# Antibody Fv variants against a cell wall protein from Trichodelitschia bisporula

Target sequence: MRFSVTSLLTFSSLAFSLPIEQQPNANPTETAIQQTTRGLKTLSNSLNALTARNADVVSLSSQIMRNGNGLTSIMREGAYQVRRGPDLNVNEALFLTQPVNDMITQTQQTTQSWSASKRIIIGSGGKTVTLNILNDHLAAAAEFSDAMVAKMPALAKSTAQLYGTRAKMLIETAINEFKRS

Starting Fv, with heavy (HC) and light (LC) chains each numbered sequentially: VH: DVQLQESGPSLVKPSQTLSLTCSVTGDAFLFLDWSWIRKFPGNRLEYMGYVDLIGTSNYNPSLKSRISITRDTSKNQYYLDLNSVTTEDTATYYCANTLGEYWGQGTLVTVSA VL: DIVLTQSPATLSVTPGNSVSLSCRASQSVSSALHWYQQKSHESPRLLIKFATTRESGIPSRFSGSGSGTDFTLSINSVETEDFGMYFCQQLRYQTYTFGGGTKLEIK

The two are predicted to dock like this:
Amino acid sequence: MRFSVTSLLTFSSLAFSLPIEQQPNANPTETAIQQTTRGLKTLSNSLNALTARNADVVSLSSQIMRNGNGLTSIMREGAYQVRRGPDLNVNEALFLTQPVNDMITQTQQTTQSWSASKRIIIGSGGKTVTLNILNDHLAAAAEFSDAMVAKMPALAKSTAQLYGTRAKMLIETAINEFKRS
Amino acid sequence: DVQLQESGPSLVKPSQTLSLTCSVTGDAFLFLDWSWIRKFPGNRLEYMGYVDLIGTSNYNPSLKSRISITRDTSKNQYYLDLNSVTTEDTATYYCANTLGEYWGQGTLVTVSA
Amino acid sequence: DIVLTQSPATLSVTPGNSVSLSCRASQSVSSALHWYQQKSHESPRLLIKFATTRESGIPSRFSGSGSGTDFTLSINSVETEDFGMYFCQQLRYQTYTFGGGTKLEIK
Repeated sequence: MRFSVTSLLTFSSLAFSLPIEQQPNANPTETAIQQTTRGLKTLSNSLNALTARNADVVSLSSQIMRNGNGLTSIMREGAYQVRRGPDLNVNEALFLTQPVNDMITQTQQTTQSWSASKRIIIGSGGKTVTLNILNDHLAAAAEFSDAMVAKMPALAKSTAQLYGTRAKMLIETAINEFKRS
Repeated sequence: DVQLQESGPSLVKPSQTLSLTCSVTGDAFLFLDWSWIRKFPGNRLEYMGYVDLIGTSNYNPSLKSRISITRDTSKNQYYLDLNSVTTEDTATYYCANTLGEYWGQGTLVTVSA
Repeated sequence: DIVLTQSPATLSVTPGNSVSLSCRASQSVSSALHWYQQKSHESPRLLIKFATTRESGIPSRFSGSGSGTDFTLSINSVETEDFGMYFCQQLRYQTYTFGGGTKLEIK
């Protein structure tokens, strides 16, 4: 199955749309969270494939690099769309609690996938490229977190900051594991 | 706008379960992670654990076999249960949100025969 | 286990002078460190979050600095209302450990 970069870099550039009923509560922030979670999952799956018996390390290394850079682009585009979108009201923010928790859970799983693949990646000479990807993820996660906090209602801003910090700490854990090696 | 109030017994016998309730006023209950912290005689603070936005709990490993933190979103309350207490559990117990922005006034719980 | 070591344990100061309180972590907590004040018979009060960000309503004479393992709370021109206990707390690793505290007292 082929992973398409176009599906990760969803820009809504259509000035018109079909006469379709729009889902209530759809907003740029929820979309950005969901796209980030899918990008994290896609990256995790490609990393997990690297540890399989008879893995094609060369082909998978290219795929991991594309998925890693794709995730950076998803988070930065998400941050941009969140900042351009409307402020969230209390009910809209409440609907984000499960999506945000799912994104943190997936971030943790993807960090575990990096850790499990570390020996193969380093043994294949991928340490520097991986650290560059992970540092880009950390910077993009900070941008995404700041954008989300800016749009949250006052009641939710401190929790958005806490969860953004949790996400960044998970990425830092992966960075530190590769630096130690 | 957010106010926290601890309630529960001030005296508990050894081997019993210490049960405390934190009542939260205001609209923030569903948007915060909720923690229990205690202060021992001698001004030592110990973080006990928290319950998160979706009701998942995380505990201090030193307490993990004895502690339960839960919440009831219909009552805007969250709870501490500490089993098998000893005199070493005598402390002032605080509820707070996990970031430490809001604190209850604290309740002294004494464990003695 | 992250250990936070606060020093000094007690700091005596004449009002109007400036002080610095130290918190040292046994391993890096990045910027996930908070500072609290606790006066007698009161609950802790958040002063500084994430090492450097002053909480709303906290006087500008309080400031935080540092990252990684070494953190400082600075109080410029200490006022009589500032006397009490000061605690640091890390939020990077469970169990969100507190330091042992520094008592700020009148000289």

All structures and changes in binding described here are computational predictions, not measurements.

## 1. HC L53I

HC L53, in CDR-H2, rests against target T97, T159 and Y163. Replacing it with isoleucine is predicted to leave binding essentially unchanged, so the starting design remains the incumbent.

I53 keeps the same partners, while HC I54 reaches target T97 and LC S30 gains a hydrogen bond to target E172. The site appears to accept either branching pattern in a hydrophobic side chain of this size.

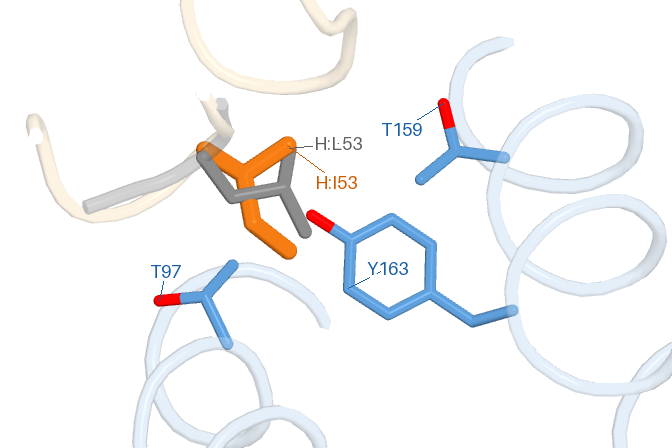
HC L53I beside target T97, T159 and Y163, with the old side chain in gray, the new one in orange and target residues in blue. These views use one predicted model apiece and draw its polar contacts as dashes; the text goes by what most predictions agree on, which may be fewer bonds.

## 2. HC D27E, HC L53I and LC R92K

HC L53I returns with two substitutions that conserve charge. HC D27, in CDR-H1, only grazes target L155, whereas LC R92, in CDR-L3, lies against target M169 and forms a salt bridge with E172. Predicted binding is about level with that of the incumbent, which stays.

Each new residue reproduces its predecessor's contacts, and LC S30 again bonds to target E172. Lysine preserves the salt bridge, so the target probably meets much the same chemistry as before.

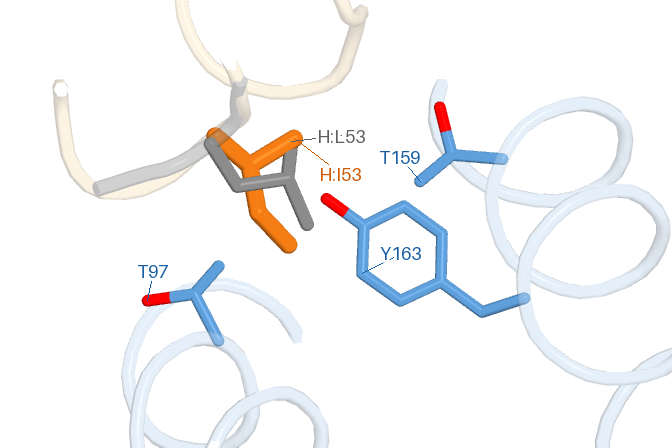
HC L53I with target T97, T159 and Y163.

## 3. HC L30P, HC E101M and LC Y96W

HC L30 in CDR-H1 contacts target L94. HC E101 in CDR-H3 hydrogen-bonds to target S158, and LC Y96 in CDR-L3 to target R166. Together, the substitutions are predicted to weaken binding greatly and are discarded.

The variant cannot be placed reliably on the target, so its contacts offer no explanation. Proline may distort CDR-H1, methionine lacks the carboxylate, and tryptophan trades a hydroxyl for bulk, but their effects cannot be separated.

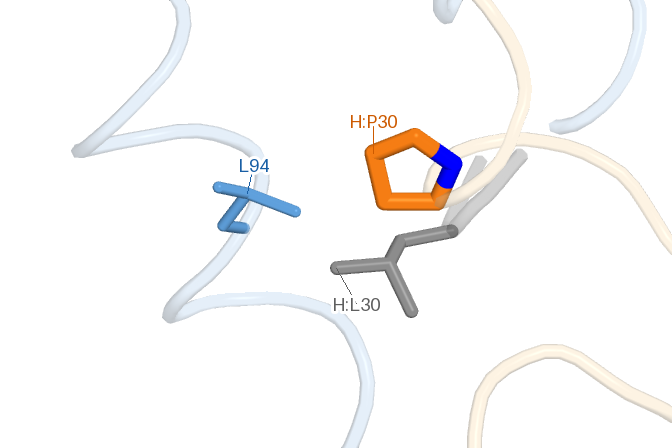
The HC L30P substitution and target L94.

## 4. HC L32F

HC L32, in CDR-H1, makes only glancing contact with target L155, S158 and T159. Phenylalanine here is predicted to strengthen binding, and the variant becomes the incumbent.

F32 touches the same residues just as lightly, so its direct contacts do not account for the gain. The larger side chain might help to settle the loop against the target.

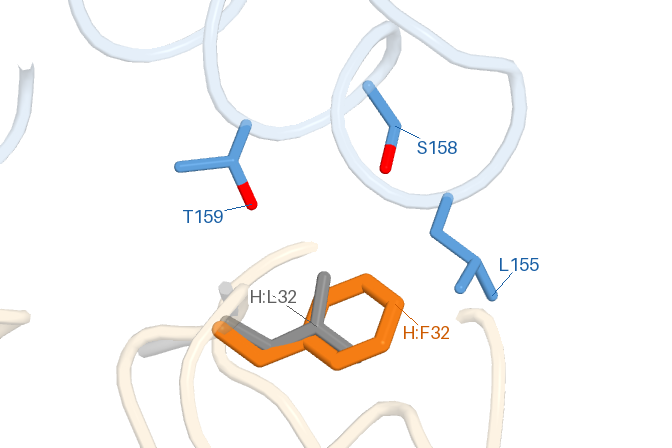
HC L32F near target L155, S158 and T159.

## 5. HC F31L, HC D52M and LC S30N

HC F31, in CDR-H1, sits among target V90, A93, L94, L155 and A156, with a backbone hydrogen bond to T159. HC D52 in CDR-H2 skims target N101 and Y163, and LC S30 in CDR-L1 contacts target M169. No appreciable change in binding is predicted, and the incumbent stands.

L31 gives up V90 but retains the rest of the hydrophobic patch and the backbone bond. M52 settles against target Y163, and N30 exchanges the M169 contact for a hydrogen bond to target E172. These gains and losses may be small or may cancel.

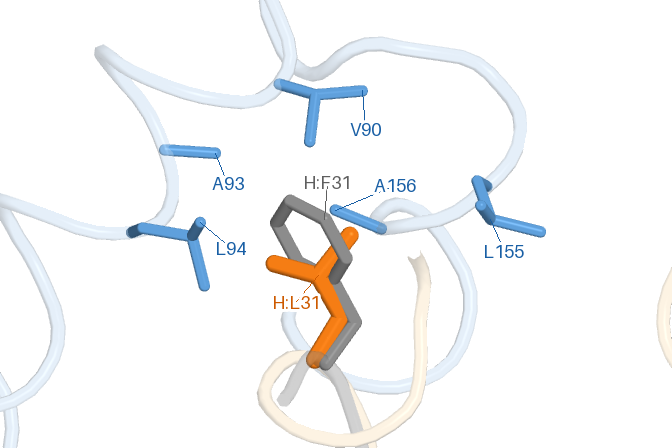
HC F31L among target V90, A93, L94, L155 and A156.

## 6. HC D27N, HC Y50K and LC R92E

HC D27 is peripheral, brushing target L155. HC Y50, in CDR-H2, lies along target R166 and hydrogen-bonds to it. In the incumbent, LC R92 contacts target M169, pairs with E172, and hydrogen-bonds to T173 and the M169 backbone. The combination is predicted to weaken binding severely and is not kept.

N27 stays marginal. K50 puts a positive charge beside target R166, which loses both its salt bridge with HC D33 and its hydrogen bond with LC Y96. E92 retains only a faint contact with target M169 and now carries the same charge as E172. Electrostatic mismatch is the likely cause, although neither site is tested alone.

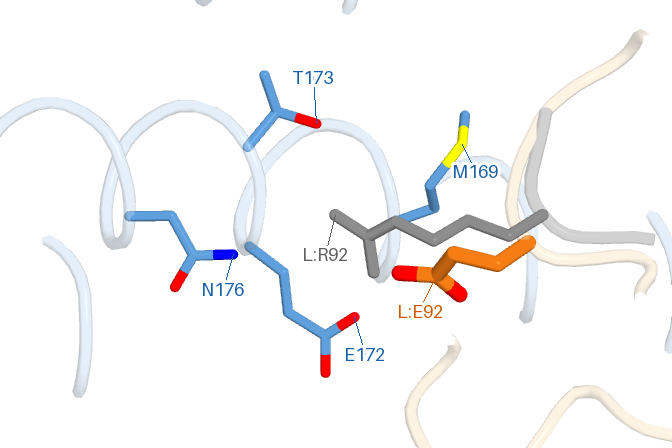
LC R92E with target M169, E172, T173 and N176.

## 7. LC R92Y

This substitution removes the arginine that bridges to target E172 and engages M169 and T173. The variant is predicted to strengthen binding and takes over as the incumbent, carrying HC L32F with it.

Y92 spreads across target T165, M169 and E172 and hydrogen-bonds to E172. Broader packing along the helix, with a polar link to the glutamate preserved, seems to outweigh the lost salt bridge.

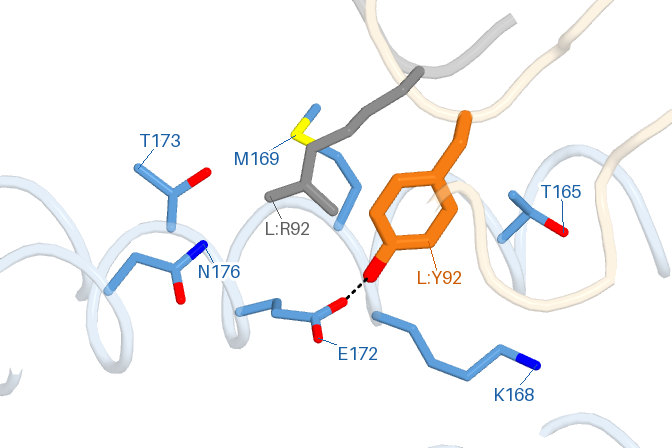
LC R92Y with target T165, K168, M169, E172, T173 and N176.

## 8. LC Y96L

LC Y96 hydrogen-bonds to target R166. Leucine in its place is predicted to weaken binding, so the tyrosine is retained.

L96 makes no persistent contact with the target. Other residues disengage as well: HC T98 from target L162, LC Y92 from T165 and LC Y93 from M169. The tyrosine probably both holds the arginine and helps seat the neighboring loops, which a shorter, nonpolar residue cannot do.

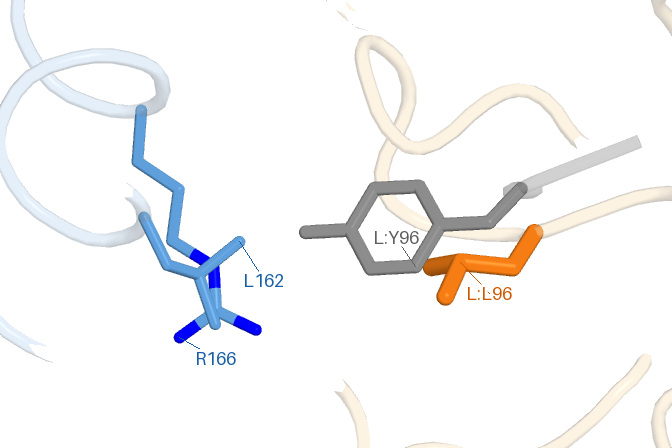
LC Y96L with target L162 and R166.

## 9. HC F31L, HC L99A and LC S30D

In the incumbent, HC F31 contacts target V90, L94, L155 and A156 and bonds through its backbone to T159. HC L99, in CDR-H3, covers target S158 and L162, while LC S30 has no stable partner. These substitutions are jointly predicted to strengthen binding, and all join HC L32F and LC R92Y in the new incumbent.

L31 trades V90 for A93 and keeps the backbone bond. A99 contacts only S158, but LC L91 now reaches target L162 and framework residue LC K49 hydrogen-bonds to target S158. D30 forms a salt bridge with target K168. The added charge pair and a closer light-chain approach are plausible contributors, though no single substitution can be credited.

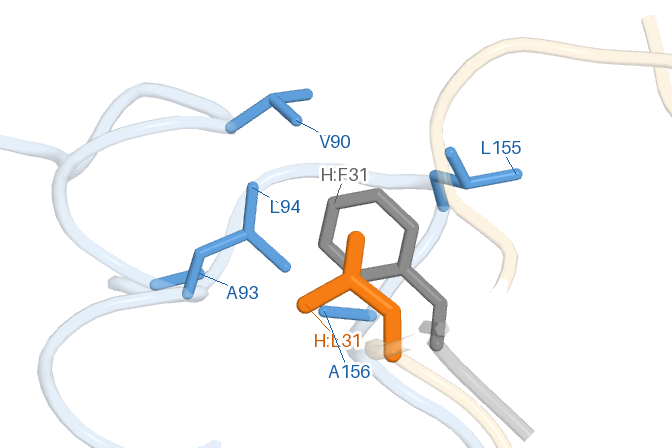
HC F31L beside target V90, A93, L94, L155 and A156.

## 10. HC L31I, LC F50W and LC Y93F

HC L31 occupies the patch formed by target A93, L94, L155 and A156. LC F50 in CDR-L2 leans on target Q161, and LC Y93 in CDR-L3 on target M169. The variant is predicted neither to strengthen nor to weaken binding noticeably, leaving the incumbent in place.

I31 and F93 preserve the earlier contacts. W50 hydrogen-bonds to target Q161 and extends over L162 and T165, and HC D33 also reaches L162. However, LC K49 loses target S158, LC L91 loses L162, and LC Y92 no longer lies against E172. Contact appears to be redistributed with little net benefit.

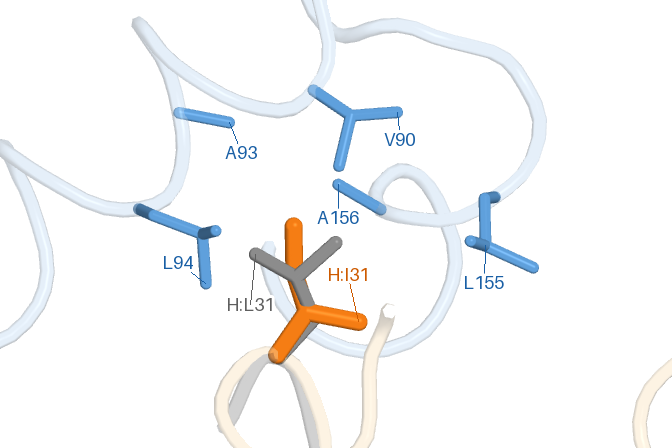
HC L31I with target V90, A93, L94, L155 and A156.

## 11. HC I54Q, HC E101S and LC F50Q

HC I54, in CDR-H2, rests on target Q98 and N101. HC E101 hydrogen-bonds to target S158, and LC F50 contacts target Q161. Binding is predicted to hold roughly steady, and the substitutions are not carried forward.

Q54 hydrogen-bonds to Q98 while staying against N101, Q50 still meets Q161, and S101 is almost out of reach of S158. HC D33 again picks up target L162 as LC K49 and LC L91 lose their contacts. The polar target residues facing HC 54 and LC 50 seem to tolerate polar and hydrophobic partners alike.

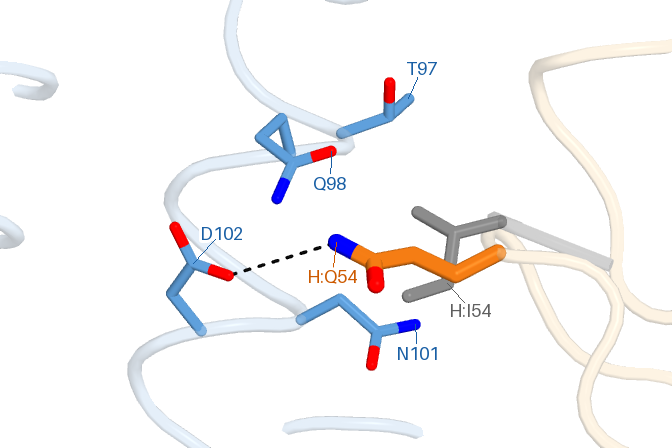
HC I54Q with target T97, Q98, N101 and D102.

## 12. HC F32W

HC F32 now lies against target L155. Enlarging it to tryptophan has little predicted effect on binding, and phenylalanine stays.

W32 keeps that contact and adds a hydrogen bond to the L155 backbone, while HC D33 gains target L162. The backbone hydrogen bond between HC L53 and target Y163 disappears, as do the LC K49 and LC L91 contacts, possibly offsetting the gain.

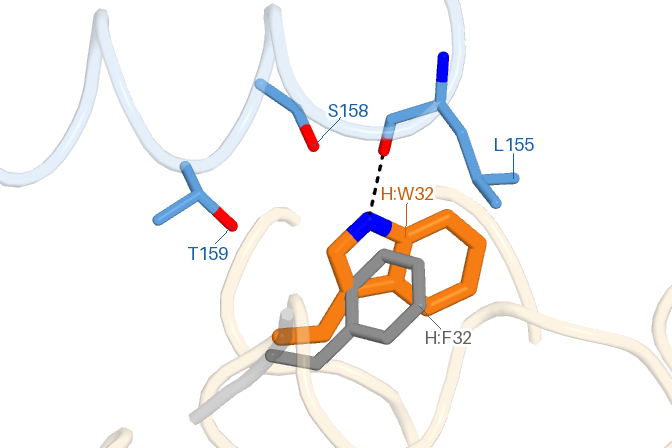
HC F32W near target L155, S158 and T159.

## 13. HC F32M, LC Y92L and LC Y96F

HC F32 contacts target L155, LC Y92 spans target T165, M169 and E172, and LC Y96 bonds to target R166. Changing them together is predicted to weaken binding, so the incumbent is kept.

M32 still meets L155, but L92 retains only M169, and F96 scarcely reaches R166. Neither light-chain replacement has the hydroxyl that supplied a hydrogen bond. HC L31 also loses target L155, HC Y50 slips off R166, and HC L53 loses its backbone bond to Y163. Removal of the tyrosines is the likeliest explanation, consistent with variants 7 and 8, although M32 may contribute.

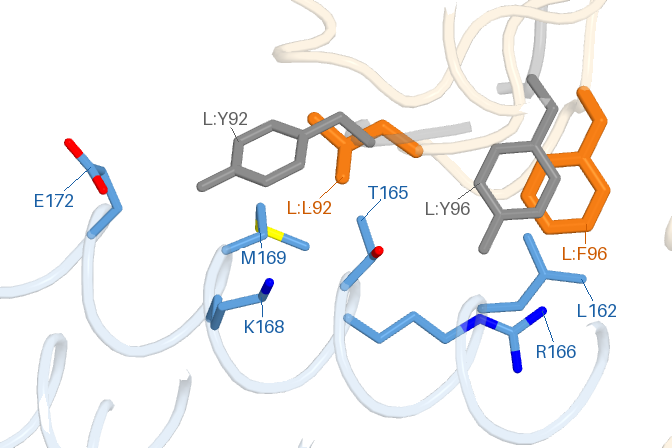
LC Y92L and LC Y96F with target L162, T165, R166, K168, M169 and E172.

## 14. HC F32I, HC A99M and LC F50Y

HC F32, HC A99 and LC F50 contact target L155, S158 and Q161, respectively. Predicted binding after these substitutions is similar to the incumbent's, and they are not adopted.

I32 merely grazes target L155 and T159. M99 extends to target L162, as does HC D33, and Y50 hydrogen-bonds to target T165 and the Q161 backbone. Against this, HC L31 loses target L155, and the LC K49 and LC L91 contacts lapse again. The changes appear to balance.

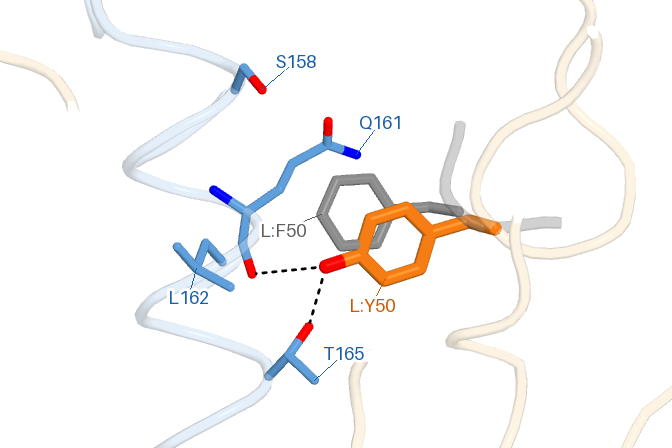
LC F50Y with target S158, Q161, L162 and T165.

## Final design and what the predictions favor

Variant 9 is the best overall. It carries HC F31L, HC L32F, HC L99A, LC S30D and LC R92Y, has a confidently modelled interface, and is predicted to bind far more strongly than the starting Fv.

Final sequences: VH: DVQLQESGPSLVKPSQTLSLTCSVTGDAFLLFDWSWIRKFPGNRLEYMGYVDLIGTSNYNPSLKSRISITRDTSKNQYYLDLNSVTTEDTATYYCANTAGEYWGQGTLVTVSA VL: DIVLTQSPATLSVTPGNSVSLSCRASQSVDSALHWYQQKSHESPRLLIKFATTRESGIPSRFSGSGSGTDFTLSINSVETEDFGMYFCQQLYYQTYTFGGGTKLEIK

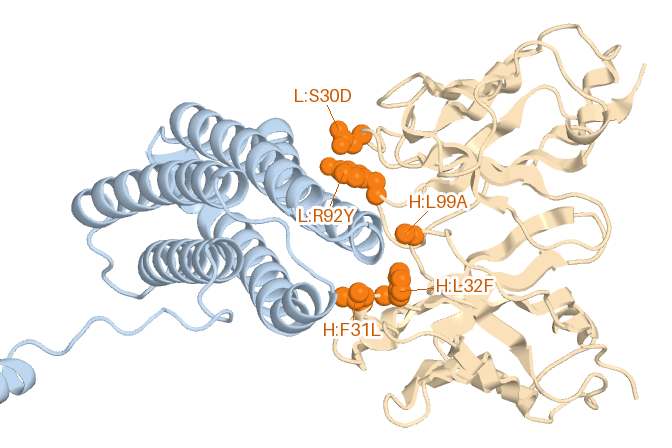
The final complex, with the target in pale blue, the Fv in pale orange and side chains that differ from the start as orange spheres.

The predictions favor a binder that pairs hydrophobic coverage of this helical site with well-matched polar groups. Around target R166, they favor keeping aspartate at HC 33 and tyrosines at HC 50 and LC 96. Tyrosine at LC 92 suits target T165, M169 and E172 by combining a broad ring with a hydrogen bond. Aspartate at LC 30 complements target K168, though its benefit is seen only in combination.

The patch around target L94 and L155 accepts phenylalanine, leucine or isoleucine at HC 31, and leucine or isoleucine at HC 53 covers target T97, T159 and Y163. At HC 32, phenylalanine is preferred to leucine, with tryptophan comparable. HC 54, HC 99 and LC 50 appear permissive, and extra contacts there need not improve predicted binding.

The clearest change to avoid is loss of the LC 96 tyrosine. On evidence from combined substitutions, the predictions also disfavor positive charge beside target R166, an acidic or aliphatic residue at LC 92 facing target E172, and possibly proline at HC 30.